The target is a nucleotidyl transferase of the AbiEii/AbiGii toxin family from Corallococcus exercitus, and the binder is a helical minibinder of 93 residues. Every structure and binding outcome here is a computer prediction, with none measured at the bench.

Target sequence: MIAAEKLRALCQQMDEYEQRKNPASRARDFYDLHACIRYARVDLTEHRALMEGIFASKDVPLGLLRLLPEERHREFHRRSWSAVEAAVTGEVLEPFDFYFDFVCAEVARLQAAGMV

Starting binder: NPSEKLQEKVVEVSKEFLTEFFKDYPSAKQKIENFLKLLREEELPTYEDAKQFAVDHLQVSLSGVSPKSDDESDEIVEKAQDKLLEKLEPVYQ

The site on the target includes a loop from Arg20 to Arg26, a largely helical stretch from Arg79 to Ala86, and the charged residues Glu5, Arg8 and Lys58. The binder meets it mainly with helices 3 and 4. Each candidate is built from the best design so far and compared with it.

Do D56Q, D71A and Q81K together favour or disfavour binding? The binder's Asp56 touches target Ser25, hydrogen-bonds to its backbone and forms a salt bridge with Arg79. Asp71 pairs with target Arg8 near Glu5, while Gln81 grazes target Asn22 and Ala24.

Result: They strongly disfavour predicted binding, and no reliable pose emerges. Removing two acids and adding a lysine probably suits this arginine-rich site poorly, though no single mutation can be blamed.

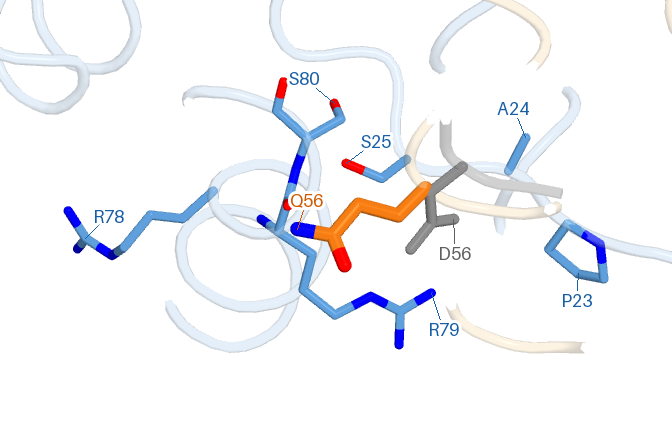
D56Q laid onto the earlier pose near target Ser25 and Arg79, with the old side chain grey, the new one orange and target residues blue. Dashes in these pictures mark polar contacts in a single prediction; a bond that most other predictions lack is treated as absent in the text.

Is Q81L on its own bad news for binding? It replaces the helix 4 glutamine that only brushes target Asn22 and Ala24.

Result: No, it is predicted to be good news, and this becomes the best design so far. Leu81 packs against Asn22, although binder Leu38 loses touch with target Ala83. A nonpolar side chain probably settles against this loop more readily than a polar amide.

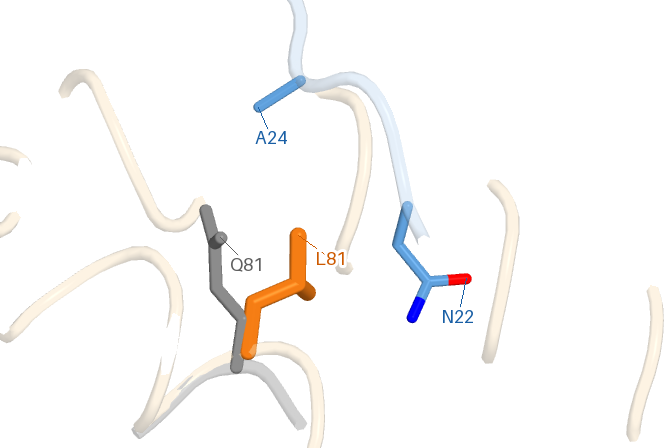
Q81L beside target Asn22 and Ala24.

Is a candidate with D56E and E86A worth synthesizing for tighter binding? Binder Asp56 now rests against target Arg79, and Glu86 has only faint contact with target Lys21.

Result: No, it is predicted to bind worse. Glu56 still rests on Arg79, Ala86 has no lasting contact, and binder Val55 picks up target Ala24. The longer acid at 56 or the missing charge at 86 could be responsible.

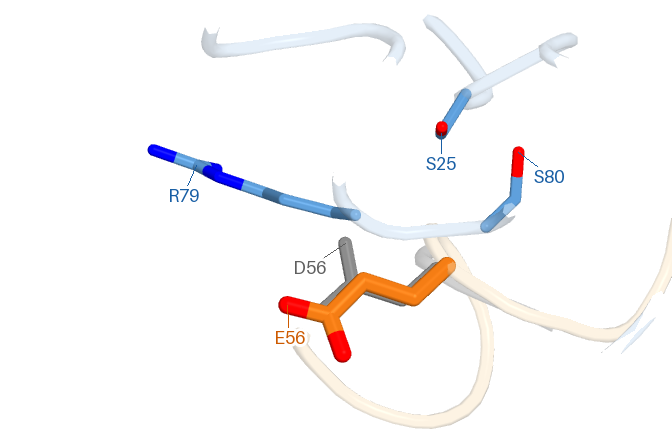
D56E near target Ser25, Arg79 and Ser80.

Do E78Y and D82Q favour or disfavour binding? On helix 4, Glu78 forms a salt bridge with target Arg20, while Asp82 leans on target Lys21 and hydrogen-bonds to Asn22.

Result: They heavily disfavour it in the prediction. Tyr78 lies against Arg20 and Lys21, bonding to the latter's backbone, and Gln82 keeps the bond to Asn22. But the salt bridge is gone, and binder Leu81 and Leu85 leave Asn22. The new contacts apparently cannot replace two negative charges beside a basic loop.

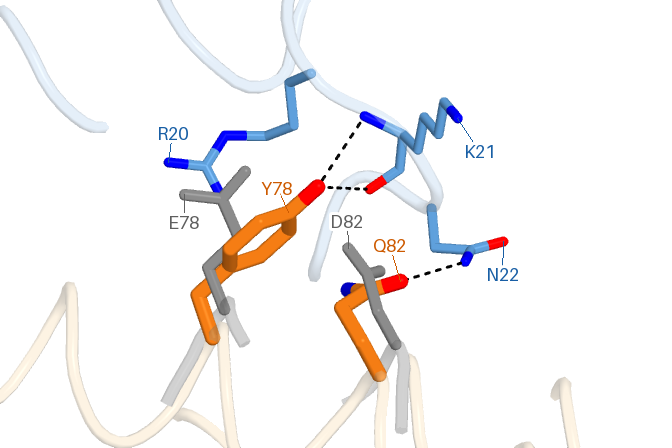
E78Y and D82Q along target Arg20, Lys21 and Asn22.

Is H57N bad news for binding? His57, on helix 3, just skims target Ser82 and Ala83.

Result: It is predicted to be neither good nor bad, and is not kept. Asn57 only skims Ala83, so one marginal contact replaces another.

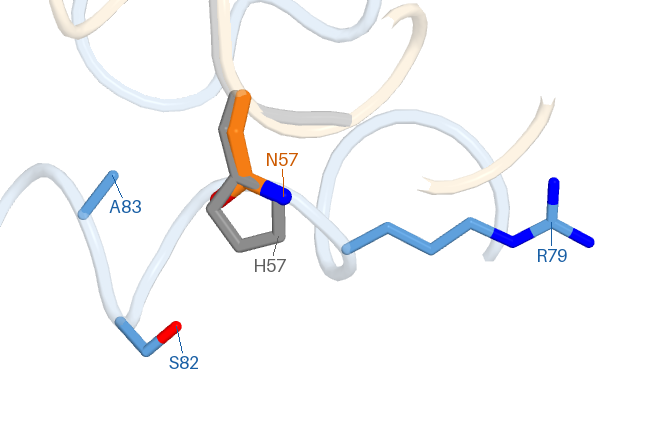
H57N near target Arg79, Ser82 and Ala83.

Is E75G worth synthesizing? The binder's Glu75, on helix 4, forms a salt bridge with target Lys58.

Result: Probably not, as predicted binding looks about the same. Gly75 makes no lasting contact, which suggests that this salt bridge contributes little.

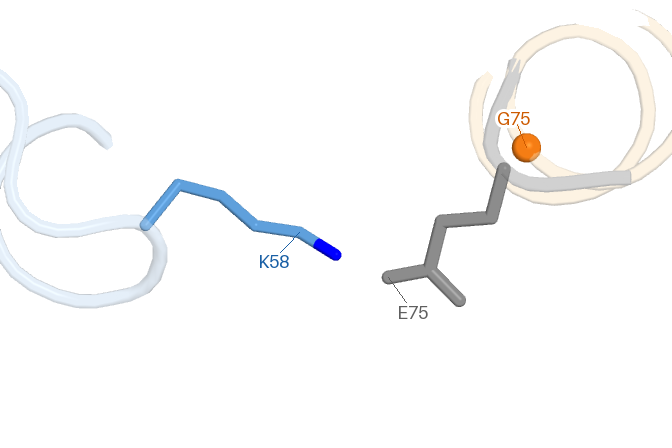
E75G opposite target Lys58.

Does E78F favour or disfavour binding? It puts an aromatic ring in place of the glutamate paired with target Arg20.

Result: It sharply disfavours predicted binding, leaving no trustworthy pose. With only one mutation involved, position 78 is clearly sensitive, probably because Arg20 needs an acidic partner or leaves little room for a ring.

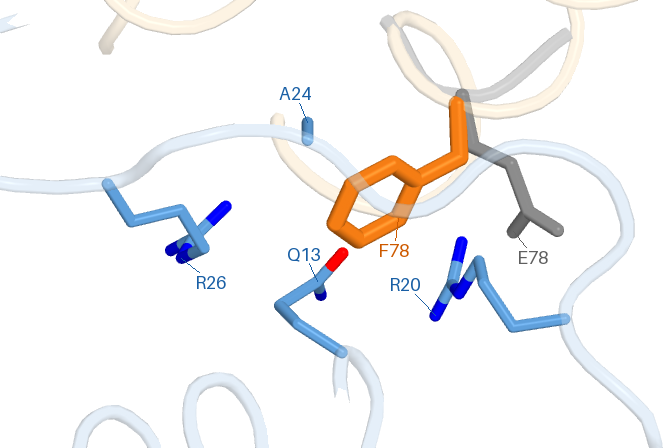
E78F among target Arg20, Ala24 and Arg26.

Is V55S bad news for binding? Val55, on helix 3, touches target Phe76 and shares a backbone hydrogen bond with target Ser25.

Result: It makes little predicted difference and is set aside. Ser55 keeps the backbone bond and adds one to the backbone of target Pro23, while binder Gln52 meets target Arg79. These gains may offset the lost Phe76 contact.

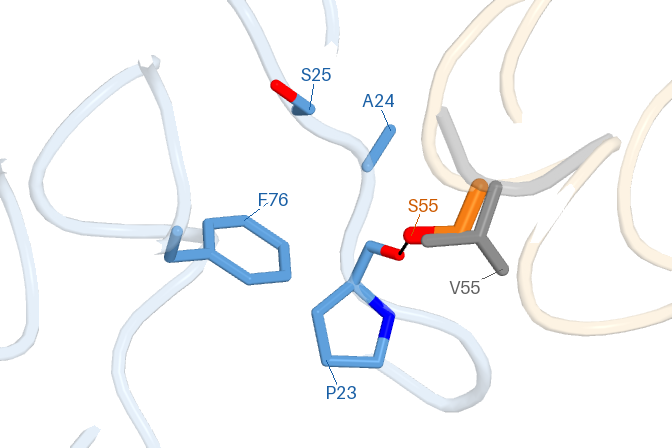
V55S near target Pro23, Ser25 and Phe76.

Is E75K worth synthesizing? It reverses the charge of the glutamate that pairs with target Lys58.

Result: No, binding is expected to be worse. Lys75 puts a positive charge next to Lys58. Since glycine is tolerated here, repulsion is a likelier cause than the lost salt bridge.

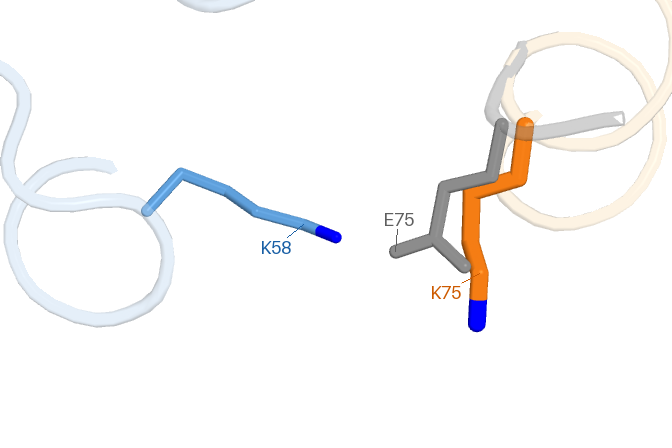
E75K facing target Lys58.

Do H57Q and L85Y favour or disfavour binding? Binder His57 lightly touches target Ser82 and Ala83, and Leu85 sits against target Asn22.

Result: They disfavour predicted binding. Gln57 gains a hydrogen bond to the backbone of target Arg79, but Tyr85 hardly reaches Asn22 and binder Gln59 slips off target Arg26. The lost packing may outweigh the new bond.

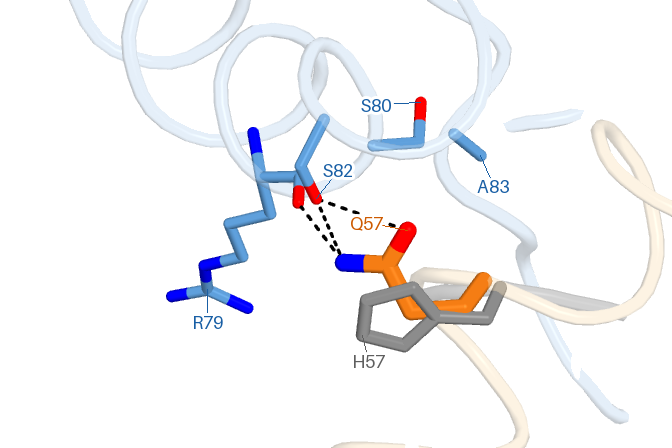
H57Q near target Arg79, Ser82 and Ala83.

Is pairing H57N with E75D bad news for binding? These replace the histidine skimming target Ser82 and Ala83 and the glutamate bridging to target Lys58.

Result: No, the prediction improves, making this the best design so far. Asn57 grazes Ala83 and Asp75 keeps the salt bridge. H57N alone changes little, which points to the shorter acid or to the combination, but the contacts do not explain the gain.

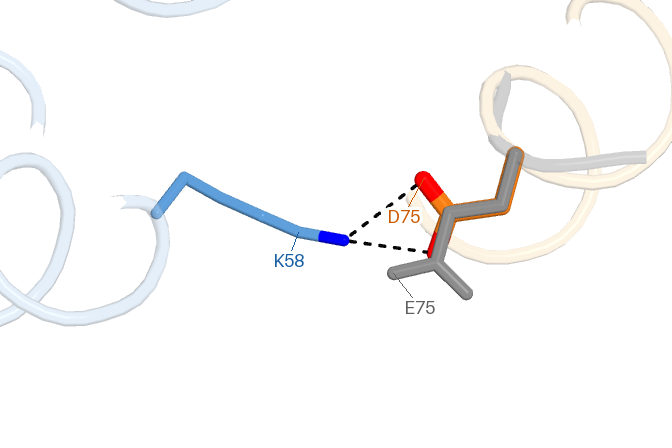
E75D beside target Lys58.

Is a candidate with Y47D, E78D and P90E worth synthesizing? Binder Tyr47 and Pro90 have no lasting contact with the target, while Glu78 pairs with target Arg20.

Result: Yes, very likely: predicted binding improves greatly, and all three mutations are carried forward. Asp78 keeps the Arg20 salt bridge, while Asp47 and Glu90 stay off the interface. Binder Leu38 and Phe53 now reach target Ser82, and Asn57 bonds to the backbone of Ala83, though Val55 loses its bond to target Ser25 and Leu85 leaves Asn22. A shorter acid, extra negative charge or a steadier helix without proline could each contribute.

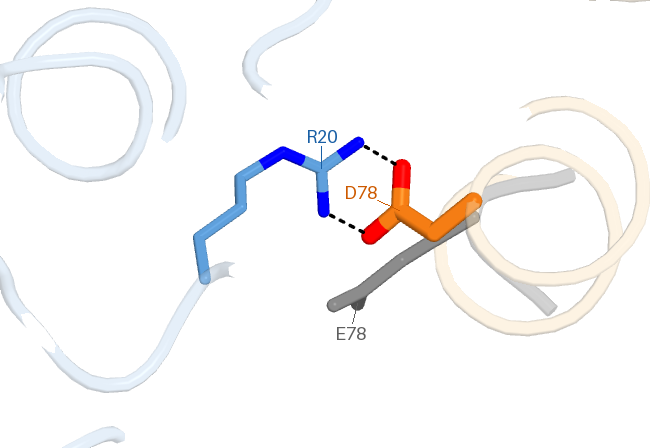
E78D beside target Arg20.

Do L38T, V60N and D82N favour or disfavour binding? Leu38, on helix 2, touches target Ser82 and Ala83. Val60, on helix 3, nestles among target Arg26, Arg28, Ser80, Ala83 and Val84, and Asp82 meets target Lys21 and Asn22.

Result: They strongly disfavour predicted binding, with no dependable pose. Turning two nonpolar contacts polar while removing an acid offers several plausible causes.

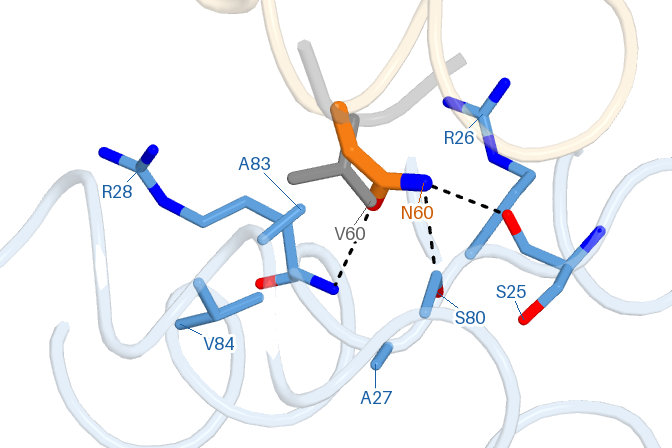
V60N among target Arg26, Arg28, Ser80, Ala83 and Val84.

Are V11A and V60F bad news for binding? Val11, on helix 1, has no lasting target contact, whereas Val60 fills the hollow between the target's Arg26 and Val84.

Result: Yes, very bad news in the prediction. Ala11 stays off the interface, Phe60 lies against target Arg28, Ala83 and Ala87, and the binder shifts, pulling Leu38 and Phe53 off the target. The ring is probably too large, although V11A could also loosen the binder's fold.

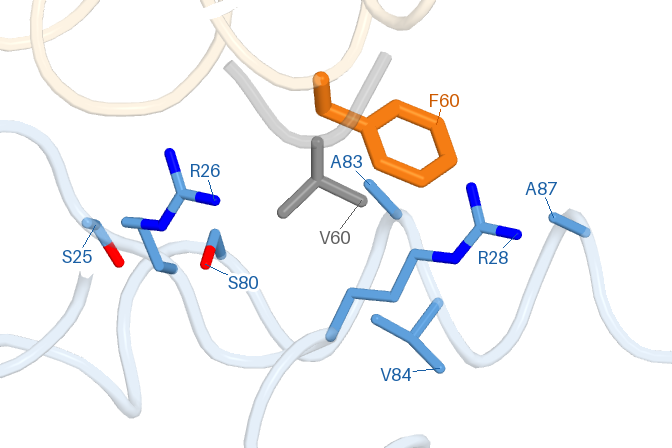
V60F near target Arg28, Ala83 and Ala87.

Is a candidate with F53I, D56N and L81M worth synthesizing? Binder Phe53 rests on target Ser82, Asp56 on Arg79, and Leu81 on Asn22 and Ala24.

Result: No, it is predicted to bind far worse, and its pose is uncertain. Neutralizing the acid beside Arg79 may hurt, but so may reshaping either nonpolar contact.

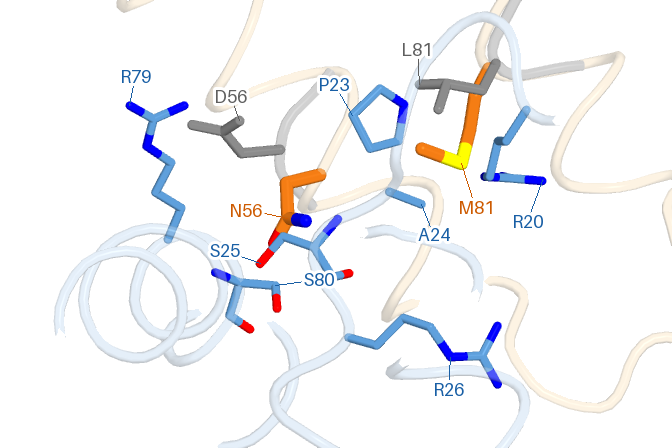
D56N and L81M laid onto the earlier pose, near target Ala24, Ser25 and Arg79.

Do D56L and D82E favour or disfavour binding? The binder's Asp56 lies against target Arg79, and its Asp82 touches Lys21 and hydrogen-bonds to Asn22.

Result: They greatly disfavour predicted binding, and no convincing pose is found. Leucine offers Arg79 no charge, and glutamate may overreach Asn22, but the two effects cannot be separated.

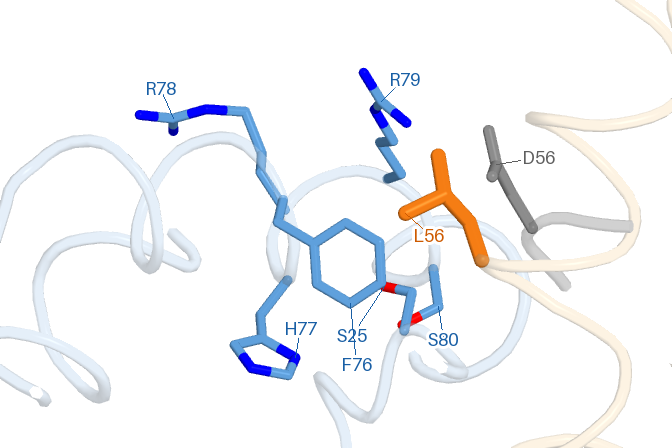
D56L laid onto the earlier pose near target Ser25, Phe76 and Arg79.

Is Q59E bad news for binding? Gln59, on helix 3, lies against target Ala24 and Arg26.

Result: Yes, predicted binding is far worse. Glu59 keeps both contacts and adds a salt bridge to Arg26, but binder Asp71 loses its bridge to target Arg8. Arg26 already pairs with binder Asp74, so another acid may crowd the charges and disturb helix 4.

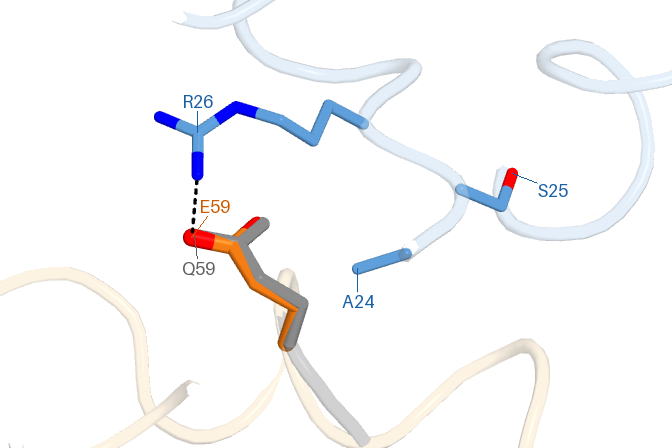
Q59E beside target Ala24, Ser25 and Arg26.

The best design overall carries Y47D, H57N, E75D, E78D, Q81L and P90E. It has a confidently modelled interface and is predicted to bind far better than the starting binder.

Final sequence: NPSEKLQEKVVEVSKEFLTEFFKDYPSAKQKIENFLKLLREEELPTDEDAKQFAVDNLQVSLSGVSPKSDDESDDIVDKALDKLLEKLEEVYQ

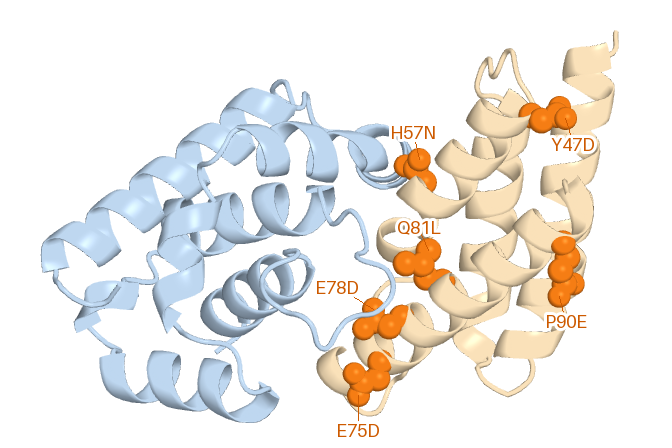
The final complex, with the target pale blue, the binder pale orange and the side chains that differ from the start as orange spheres.

For this target, the predictions favour a row of acids on helix 4: binder Asp71, Asp74, Asp75, Asp78 and Glu86 pair with target Arg8, Arg26, Lys58, Arg20 and Lys21, respectively. Position 78 appears to need its acid, while 75 can do without one. Aspartate also looks the safest choice at 56, against target Arg79, and at 82, against Asn22, though these were only changed alongside other positions.

Among the uncharged contacts, the predictions favour leucine at 81 against the target loop, a compact nonpolar valine at 60 and a neutral glutamine at 59. Binder Leu38, Phe53 and Asn57 complete the interface around target Ser82 and Ala83. They argue against aromatic rings at 78, lysine at 75, glutamate at 59 and, less certainly, bulky or polar side chains at 60. Even on this basic surface, an extra salt bridge does not guarantee better predicted binding.